Scientist: The target is a cytochrome c oxidase subunit from flowering plants (Mesangiospermae): MDEIELKTAPVDFRFPTTNQSRHCFTRYIEFHRCVASKGEEAGECDKFAKYYRSLCPGEWVDKWNEQRESGTFAGPL

The starting antibody Fv, numbered sequentially along each chain, is: VH: EVQLVESGGGLVQPGGSLRLSCAASGFTVYEYYMHWVRQAPGKGLEWVASIYPELDIISYADSVKGRFTISADTSKNTAYLQMNSLRAEDTAVYYCARGGDFDYSRPGYSYSSFAYWGQGTLVTVSS VL: DIQMTQSPSSLSASVGDRVTITCRASQSSSYSLAWYQQKPGKAPKLLIYSASTLQSGVPSRFSGSRSGTDFTLTISSLQPEDFATYYCQQSVFGRFTFGQGTKVEIK

The two are predicted to dock like this:
Amino acid sequence: MDEIELKTAPVDFRFPTTNQSRHCFTRYIEFHRCVASKGEEAGECDKFAKYYRSLCPGEWVDKWNEQRESGTFAGPL
Amino acid sequence: EVQLVESGGGLVQPGGSLRLSCAASGFTVYEYYMHWVRQAPGKGLEWVASIYPELDIISYADSVKGRFTISADTSKNTAYLQMNSLRAEDTAVYYCARGGDFDYSRPGYSYSSFAYWGQGTLVTVSS
Amino acid sequence: DIQMTQSPSSLSASVGDRVTITCRASQSSSYSLAWYQQKPGKAPKLLIYSASTLQSGVPSRFSGSRSGTDFTLTISSLQPEDFATYYCQQSVFGRFTFGQGTKVEIK
Repeated sequence: MDEIELKTAPVDFRFPTTNQSRHCFTRYIEFHRCVASKGEEAGECDKFAKYYRSLCPGEWVDKWNEQRESGTFAGPL
Repeated sequence: EVQLVESGGGLVQPGGSLRLSCAASGFTVYEYYMHWVRQAPGKGLEWVASIYPELDIISYADSVKGRFTISADTSKNTAYLQMNSLRAEDTAVYYCARGGDFDYSRPGYSYSSFAYWGQGTLVTVSS
Repeated sequence: DIQMTQSPSSLSASVGDRVTITCRASQSSSYSLAWYQQKPGKAPKLLIYSASTLQSGVPSRFSGSRSGTDFTLTISSLQPEDFATYYCQQSVFGRFTFGQGTKVEIK
């Protein structure tokens, strides 16, 4: 009887936990750079918005949005 | 273990060119903000150039813009600084640096600070 | 470019002293200020990032704070290994600026 090992966490940090978080942030930056270049609501930027919204926890995005509005955001924007 | 090893420094005449290399290990250059920072003998630190390869974000200090070019070669896991039209005031130790690991609550660690540094390579521009 | 004014340019202190170094930014928007320590012949070492967050492995006698555009590095009780040059560094929109440095010397 084959048993699926349900208790084993991934042992290899090449798996997405760190990469997913970085990937989320990278797509968030990519979106806002697109908007800065092409204007808000440009259709060309919608795909980047879709990407970061599917990858990023809402609480992280809310925090980053607050930081951008207050001028305290430490990303490359 | 993150390591950065600079090479390519040396003596060059004014108007000459030199290419610096920053060989990276323990991480993938493509995914990180990479920087060159220089320090003239007896002087303070001066930022020179930065690259974030994944998004092709590149920036230069005004003092080197138009003369220096930063680049990265993902296949060699190496960042480069091509220095053309060198001047005496470019004489310095050149450090390669990397931003810190990503922290979503404090992205400045990755994108606004220099967490890892190489040993530096000396560039001397004189007649 | 961002203007950073770091003071003092040098100071003399004794072991056990409280030491304070200040950087003033030309813009009030920077929370991404970092502090570095450098000893002769060595690369700089990151001490504090995001104005007040201590880098891993840095002793707790180091602290950073912000008041408006003024940023402060404090060493609560100076140790012999703390005699070095200190730099602040700010970034805005992917550009980076170091302060002029503060040399901390033994009195």

All structures and binding outcomes here are computed predictions, not laboratory measurements.

I can only afford changes that improve binding. Does heavy-chain R106D, in CDR-H3, qualify?

Colleague: The starting design has no reliable pose to show what R106 touches. The change qualifies: predicted binding rises, making this the incumbent. D106 holds no lasting contact, so the interface doesn't explain the gain.

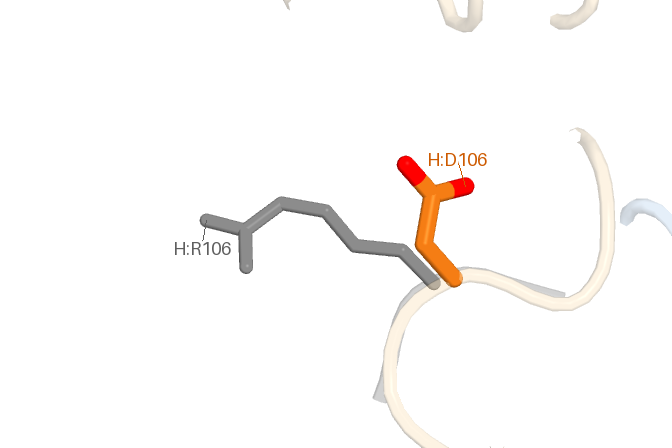
Heavy-chain R106D, with no target residue near enough to draw; close-ups show old side chains gray, new ones orange and target residues blue. Each close-up shows one of several predicted models, with close polar atoms joined by dashes; a bond that most other predictions lack is treated as absent in the text.

Scientist: Would heavy-chain Y52K/Y111F hurt the grip?

Colleague: Y52, in CDR-H2, hydrogen-bonds to target T26, while Y111, in CDR-H3, rests against target F25, G75 and P76. Yes, predicted binding weakens sharply, leaving no dependable pose. Lysine may suit this arginine-rich face poorly, but the changes can't be separated.

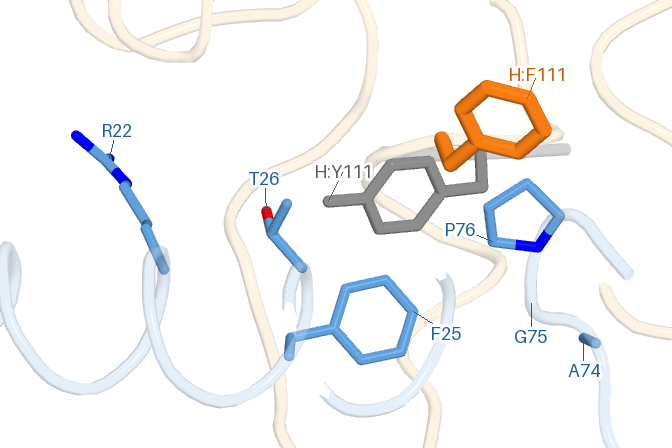
Heavy-chain Y111F near target F25, G75 and P76.

Scientist: True or false: heavy-chain Y111W, at that same contact with target F25, costs binding.

Colleague: False; predicted binding is retained, and the incumbent stays. Tryptophan meets the same three residues, suggesting that another aromatic ring serves equally well.

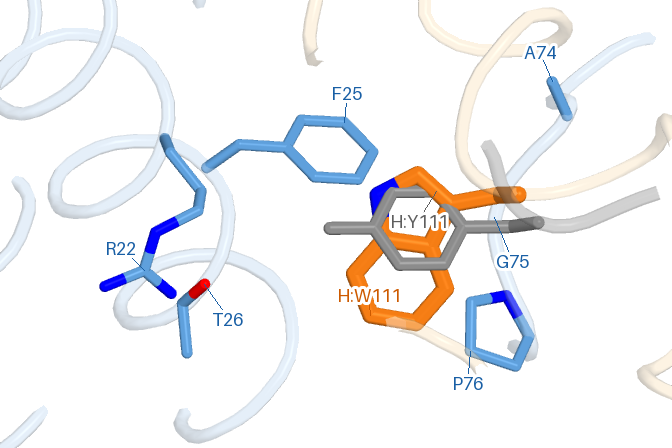
Heavy-chain Y111W near target F25, G75 and P76.

Scientist: Does heavy-chain L55D/S105F/P107Q earn a place in my budget?

Colleague: L55 lies against target T26, I29 and E30, S105 makes a backbone hydrogen bond with target K63, and P107 touches target F25. It doesn't; predicted binding plunges and the pose becomes uncertain. Two nonpolar contacts turn polar, and aspartate may repel E30, though no single change can be blamed.

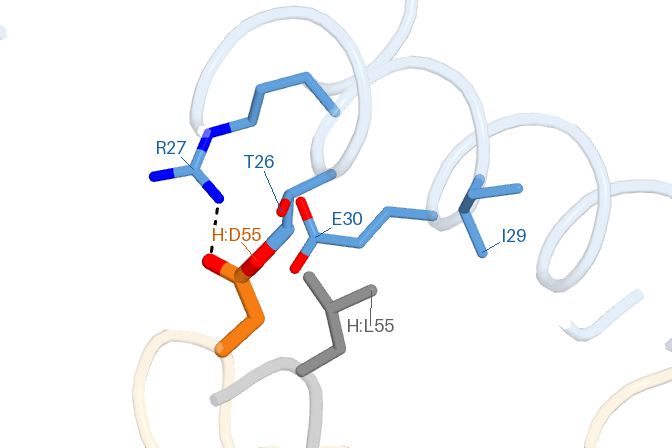
Heavy-chain L55D beside target T26, I29 and E30.

Scientist: Would heavy-chain E31K/Y104D with light-chain F96Y loosen the hold?

Colleague: E31, in CDR-H1, forms a salt bridge with target R22. Y104 contacts target W60 and makes a backbone hydrogen bond with W64; F96 has no stable contact. Yes, predicted binding is far weaker, with no trustworthy pose. Reversing the charge opposite R22 is one plausible cause.

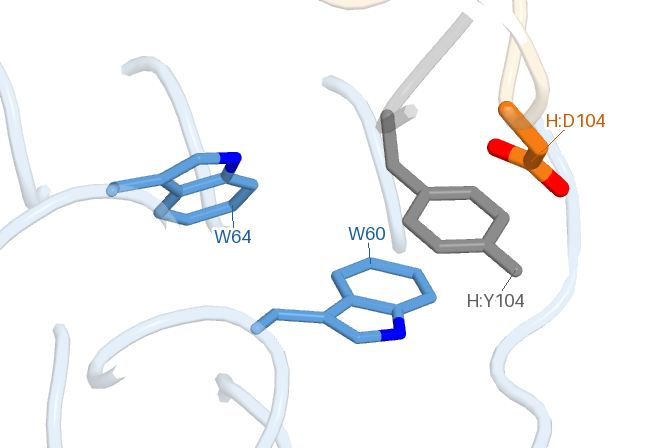
Heavy-chain Y104D, overlaid on the incumbent's pose, near target W60 and W64.

Scientist: True or false: heavy-chain Y33I with light-chain S32W/F93M sacrifices binding.

Colleague: Y33 has no consistent contact, while S32 grazes target A74 and F93 grazes target L77. True, predicted binding falls and the pose is unresolved. Such faint contacts don't explain why.

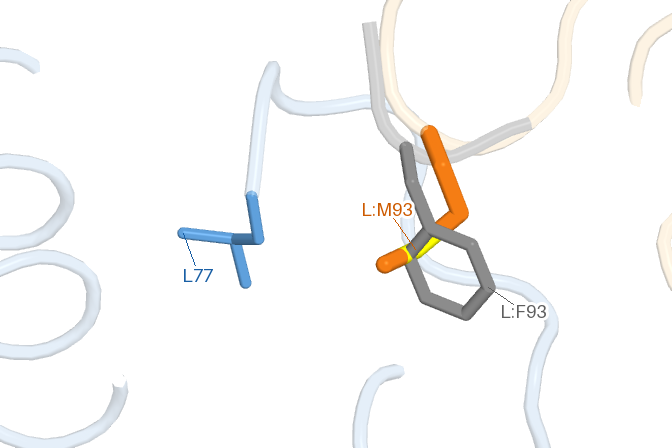
Light-chain F93M beside target L77.

Scientist: Is light-chain S29G/F93I worth paying for?

Colleague: S29, in CDR-L1, brushes target G71, as F93 in CDR-L3 does target L77. No, predicted binding is flat. G29 loses its touch and I93 still skims L77, so both positions seem peripheral in this pose.

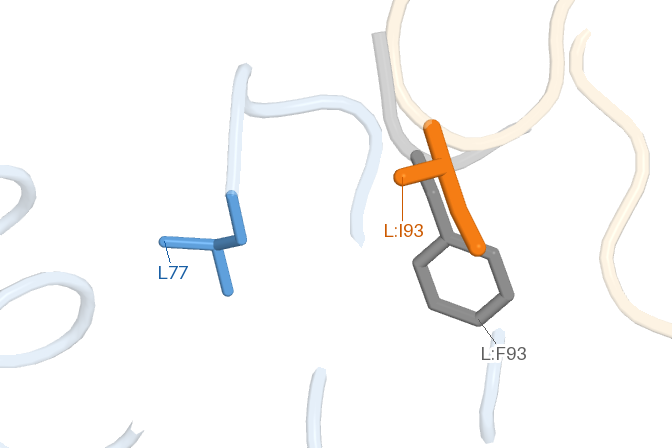
Light-chain F93I beside target L77.

Scientist: Would heavy-chain Y33H/F102L weaken the grip?

Colleague: Y33 has no regular partner, but F102, in CDR-H3, sits against target S21, R22 and F25. Yes, predicted binding drops, and no clear pose remains. Leucine may cover that helix less well than a flat ring, although both unsettled designs that alter Y33 also lose its tyrosine.

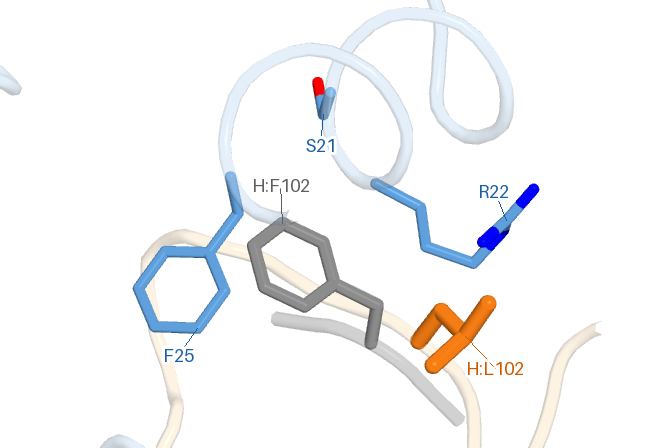
Heavy-chain F102L, overlaid on the incumbent's pose, near target S21, R22 and F25.

Scientist: True or false: heavy-chain E31L/Y104P/G108Y gives up binding.

Colleague: E31 pairs with target R22, Y104 meets target W60 and W64, and G108 just reaches target A74. True, predicted binding declines, without a reliable pose. Leucine cannot form the salt bridge, and proline may distort CDR-H3; either could contribute.

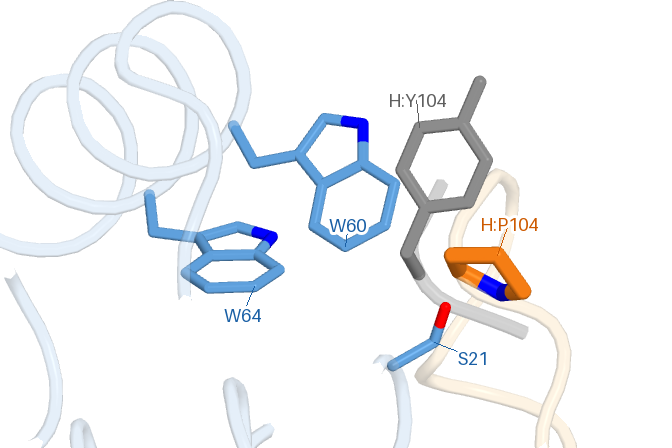
Heavy-chain Y104P near target S21, W60 and W64.

Scientist: Does heavy-chain I57A/Y104R/G108V make the budget?

Colleague: I57, in CDR-H2, leans on target R33 and P76; Y104 again meets target W60 and W64, and G108 brushes A74. It does; predicted binding rises greatly, and this becomes the incumbent.

The pose shifts. R104 lies against target P16 and hydrogen-bonds to its backbone, A57 keeps P76, and V108 has no persistent contact. Heavy-chain Y52 now packs against target F25 and T26, and heavy-chain D103 gains a backbone hydrogen bond with target S21. The new seating may matter more than any one change.

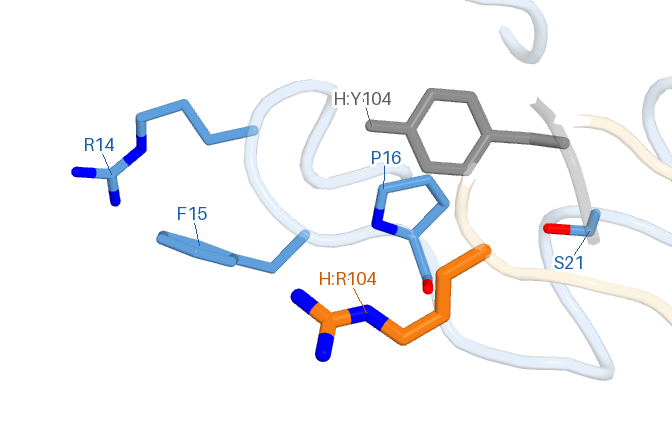
Heavy-chain Y104R near target R14, F15, P16 and S21, with the previous binder overlaid on the new pose.

Scientist: Would heavy-chain Y33F with light-chain F93L hurt?

Colleague: Y33 now touches target P76. F93 contacts target G71, F73 and L77, with a backbone-to-backbone hydrogen bond to F73. No, binding is expected to hold steady, so the incumbent stays. F33 reaches target F25 as well as P76, while L93 keeps L77 and bonds to the backbone of F73 and A74. Backbone pairing probably explains the tolerance at 93.

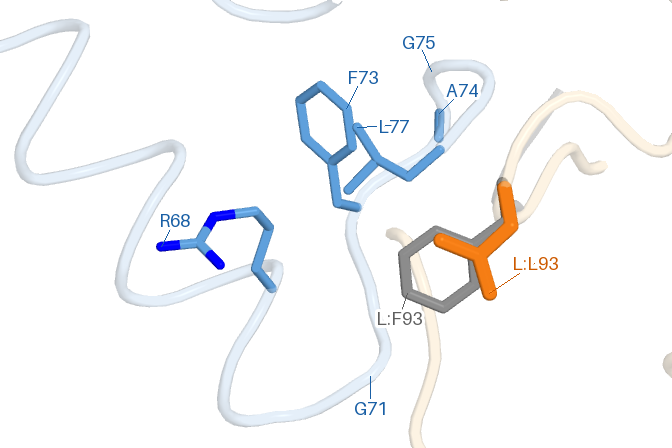
Light-chain F93L beside target F73, A74 and L77.

Scientist: True or false: heavy-chain Y111R costs binding.

Colleague: Y111 now nestles against target F25, F73, A74 and G75 and hydrogen-bonds to W64. True, predicted binding falls steeply and the pose loses definition. This largely nonpolar patch probably accepts rings much better than a charged side chain.

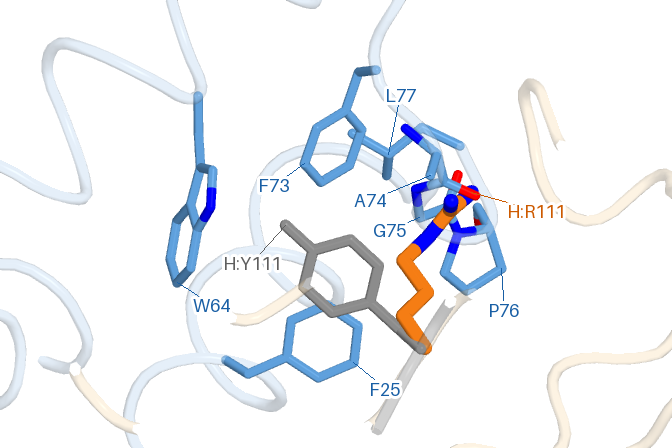
Heavy-chain Y111R, overlaid on the incumbent's pose, near target F25, W64 and F73.

Scientist: Does heavy-chain R104S qualify for funding?

Colleague: R104 touches target P16 and bonds to its backbone. It doesn't; predicted binding is level. Serine only skims target P16, S21 and W60, while heavy-chain D106 gains a hydrogen bond to target W64. Arginine itself therefore seems dispensable.

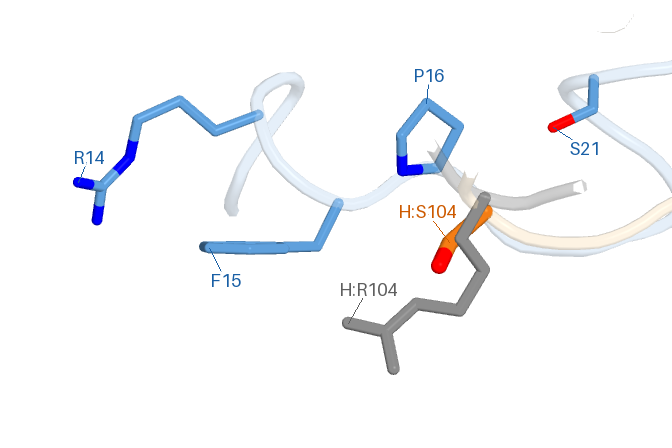
Heavy-chain R104S near target P16 and S21.

Scientist: Would heavy-chain Y52V harm the hold?

Colleague: Y52 presses on target F25 and T26 and hydrogen-bonds to T26. Yes, predicted binding is much weaker. Valine loses those contacts and only grazes target P76, and heavy-chain Y111 loses its bond to W64. Tyrosine's reach and hydroxyl probably help seat the binder, which also fits the earlier design containing Y52K.

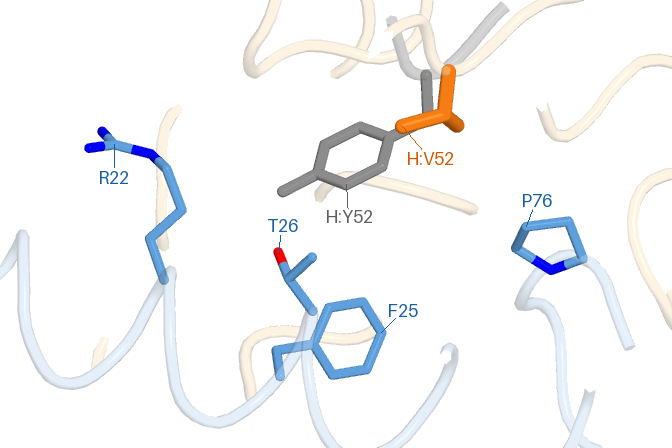
Heavy-chain Y52V near target F25, T26 and P76.

Scientist: True or false: heavy-chain D103F/D106M with light-chain Y31L loses binding.

Colleague: D103 bonds through its backbone to target S21, D106 now forms a salt bridge with target K63, and Y31 brushes target Q67. True, predicted binding drops. F103 keeps the backbone bond, but M106 merely skims target W60 and L31 makes no lasting contact. The lost salt bridge is a likely contributor.

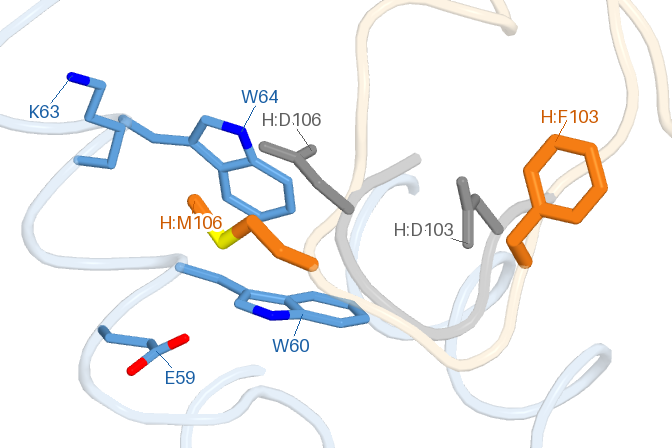
Heavy-chain D103F/D106M near target W60, K63 and W64.

Scientist: Does heavy-chain Y111F with light-chain S91A fit my budget?

Colleague: Y111 contacts target F25 and F73 through G75 and bonds to W64; S91, in CDR-L3, grazes target A74. It does; predicted binding improves, giving a new incumbent. F111 keeps only F25, and A91 brushes target T72 and A74. Heavy-chain D106 now hydrogen-bonds to W64, and heavy-chain Y52 to target R22. Those bonds may outweigh the losses, but neither change is tested alone.

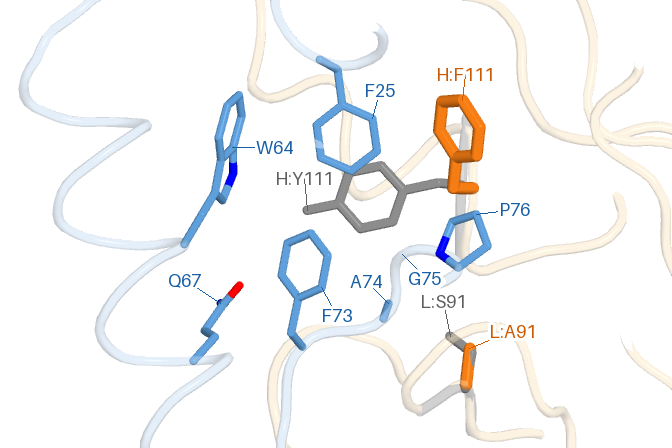
Heavy-chain Y111F and light-chain S91A near target F25, W64 and A74.

Scientist: Which design is best overall?

Colleague: That last one, carrying heavy-chain I57A/Y104R/R106D/G108V/Y111F and light-chain S91A. It has a confidently modelled interface and far better predicted binding than the start: VH: EVQLVESGGGLVQPGGSLRLSCAASGFTVYEYYMHWVRQAPGKGLEWVASIYPELDAISYADSVKGRFTISADTSKNTAYLQMNSLRAEDTAVYYCARGGDFDRSDPVYSFSSFAYWGQGTLVTVSS VL: DIQMTQSPSSLSASVGDRVTITCRASQSSSYSLAWYQQKPGKAPKLLIYSASTLQSGVPSRFSGSRSGTDFTLTISSLQPEDFATYYCQQAVFGRFTFGQGTKVEIK

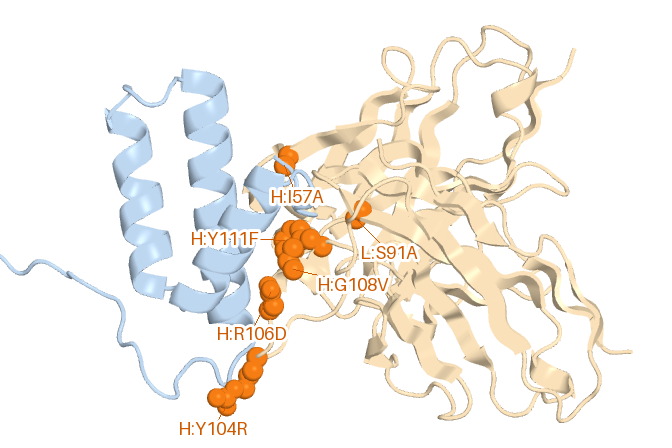
The final complex, with the target pale blue, the binder pale orange and side chains changed from the start as orange spheres.

Scientist: What does this target want from a binder?

Colleague: The predictions favor acids facing its positive charges: heavy-chain E31 at target R22, heavy-chain E54 at R22 and R27, and heavy-chain D106 at K63. Along the target helix carrying R22, they favor heavy-chain tyrosine at 52, leucine at 55 and phenylalanine at 102, though the last two are only changed alongside others. Target F25 is best covered by an aromatic ring at heavy-chain 111, supported by heavy-chain P107 and V108. Light-chain F93 and G94 pair with the backbone of the target's tail, and 93 tolerates other branched nonpolar side chains. Heavy-chain 104 accepts arginine or serine.

They argue against a positive charge at heavy-chain 111, a short side chain at heavy-chain 52 and, less certainly, removing the acids opposite target R22 and K63.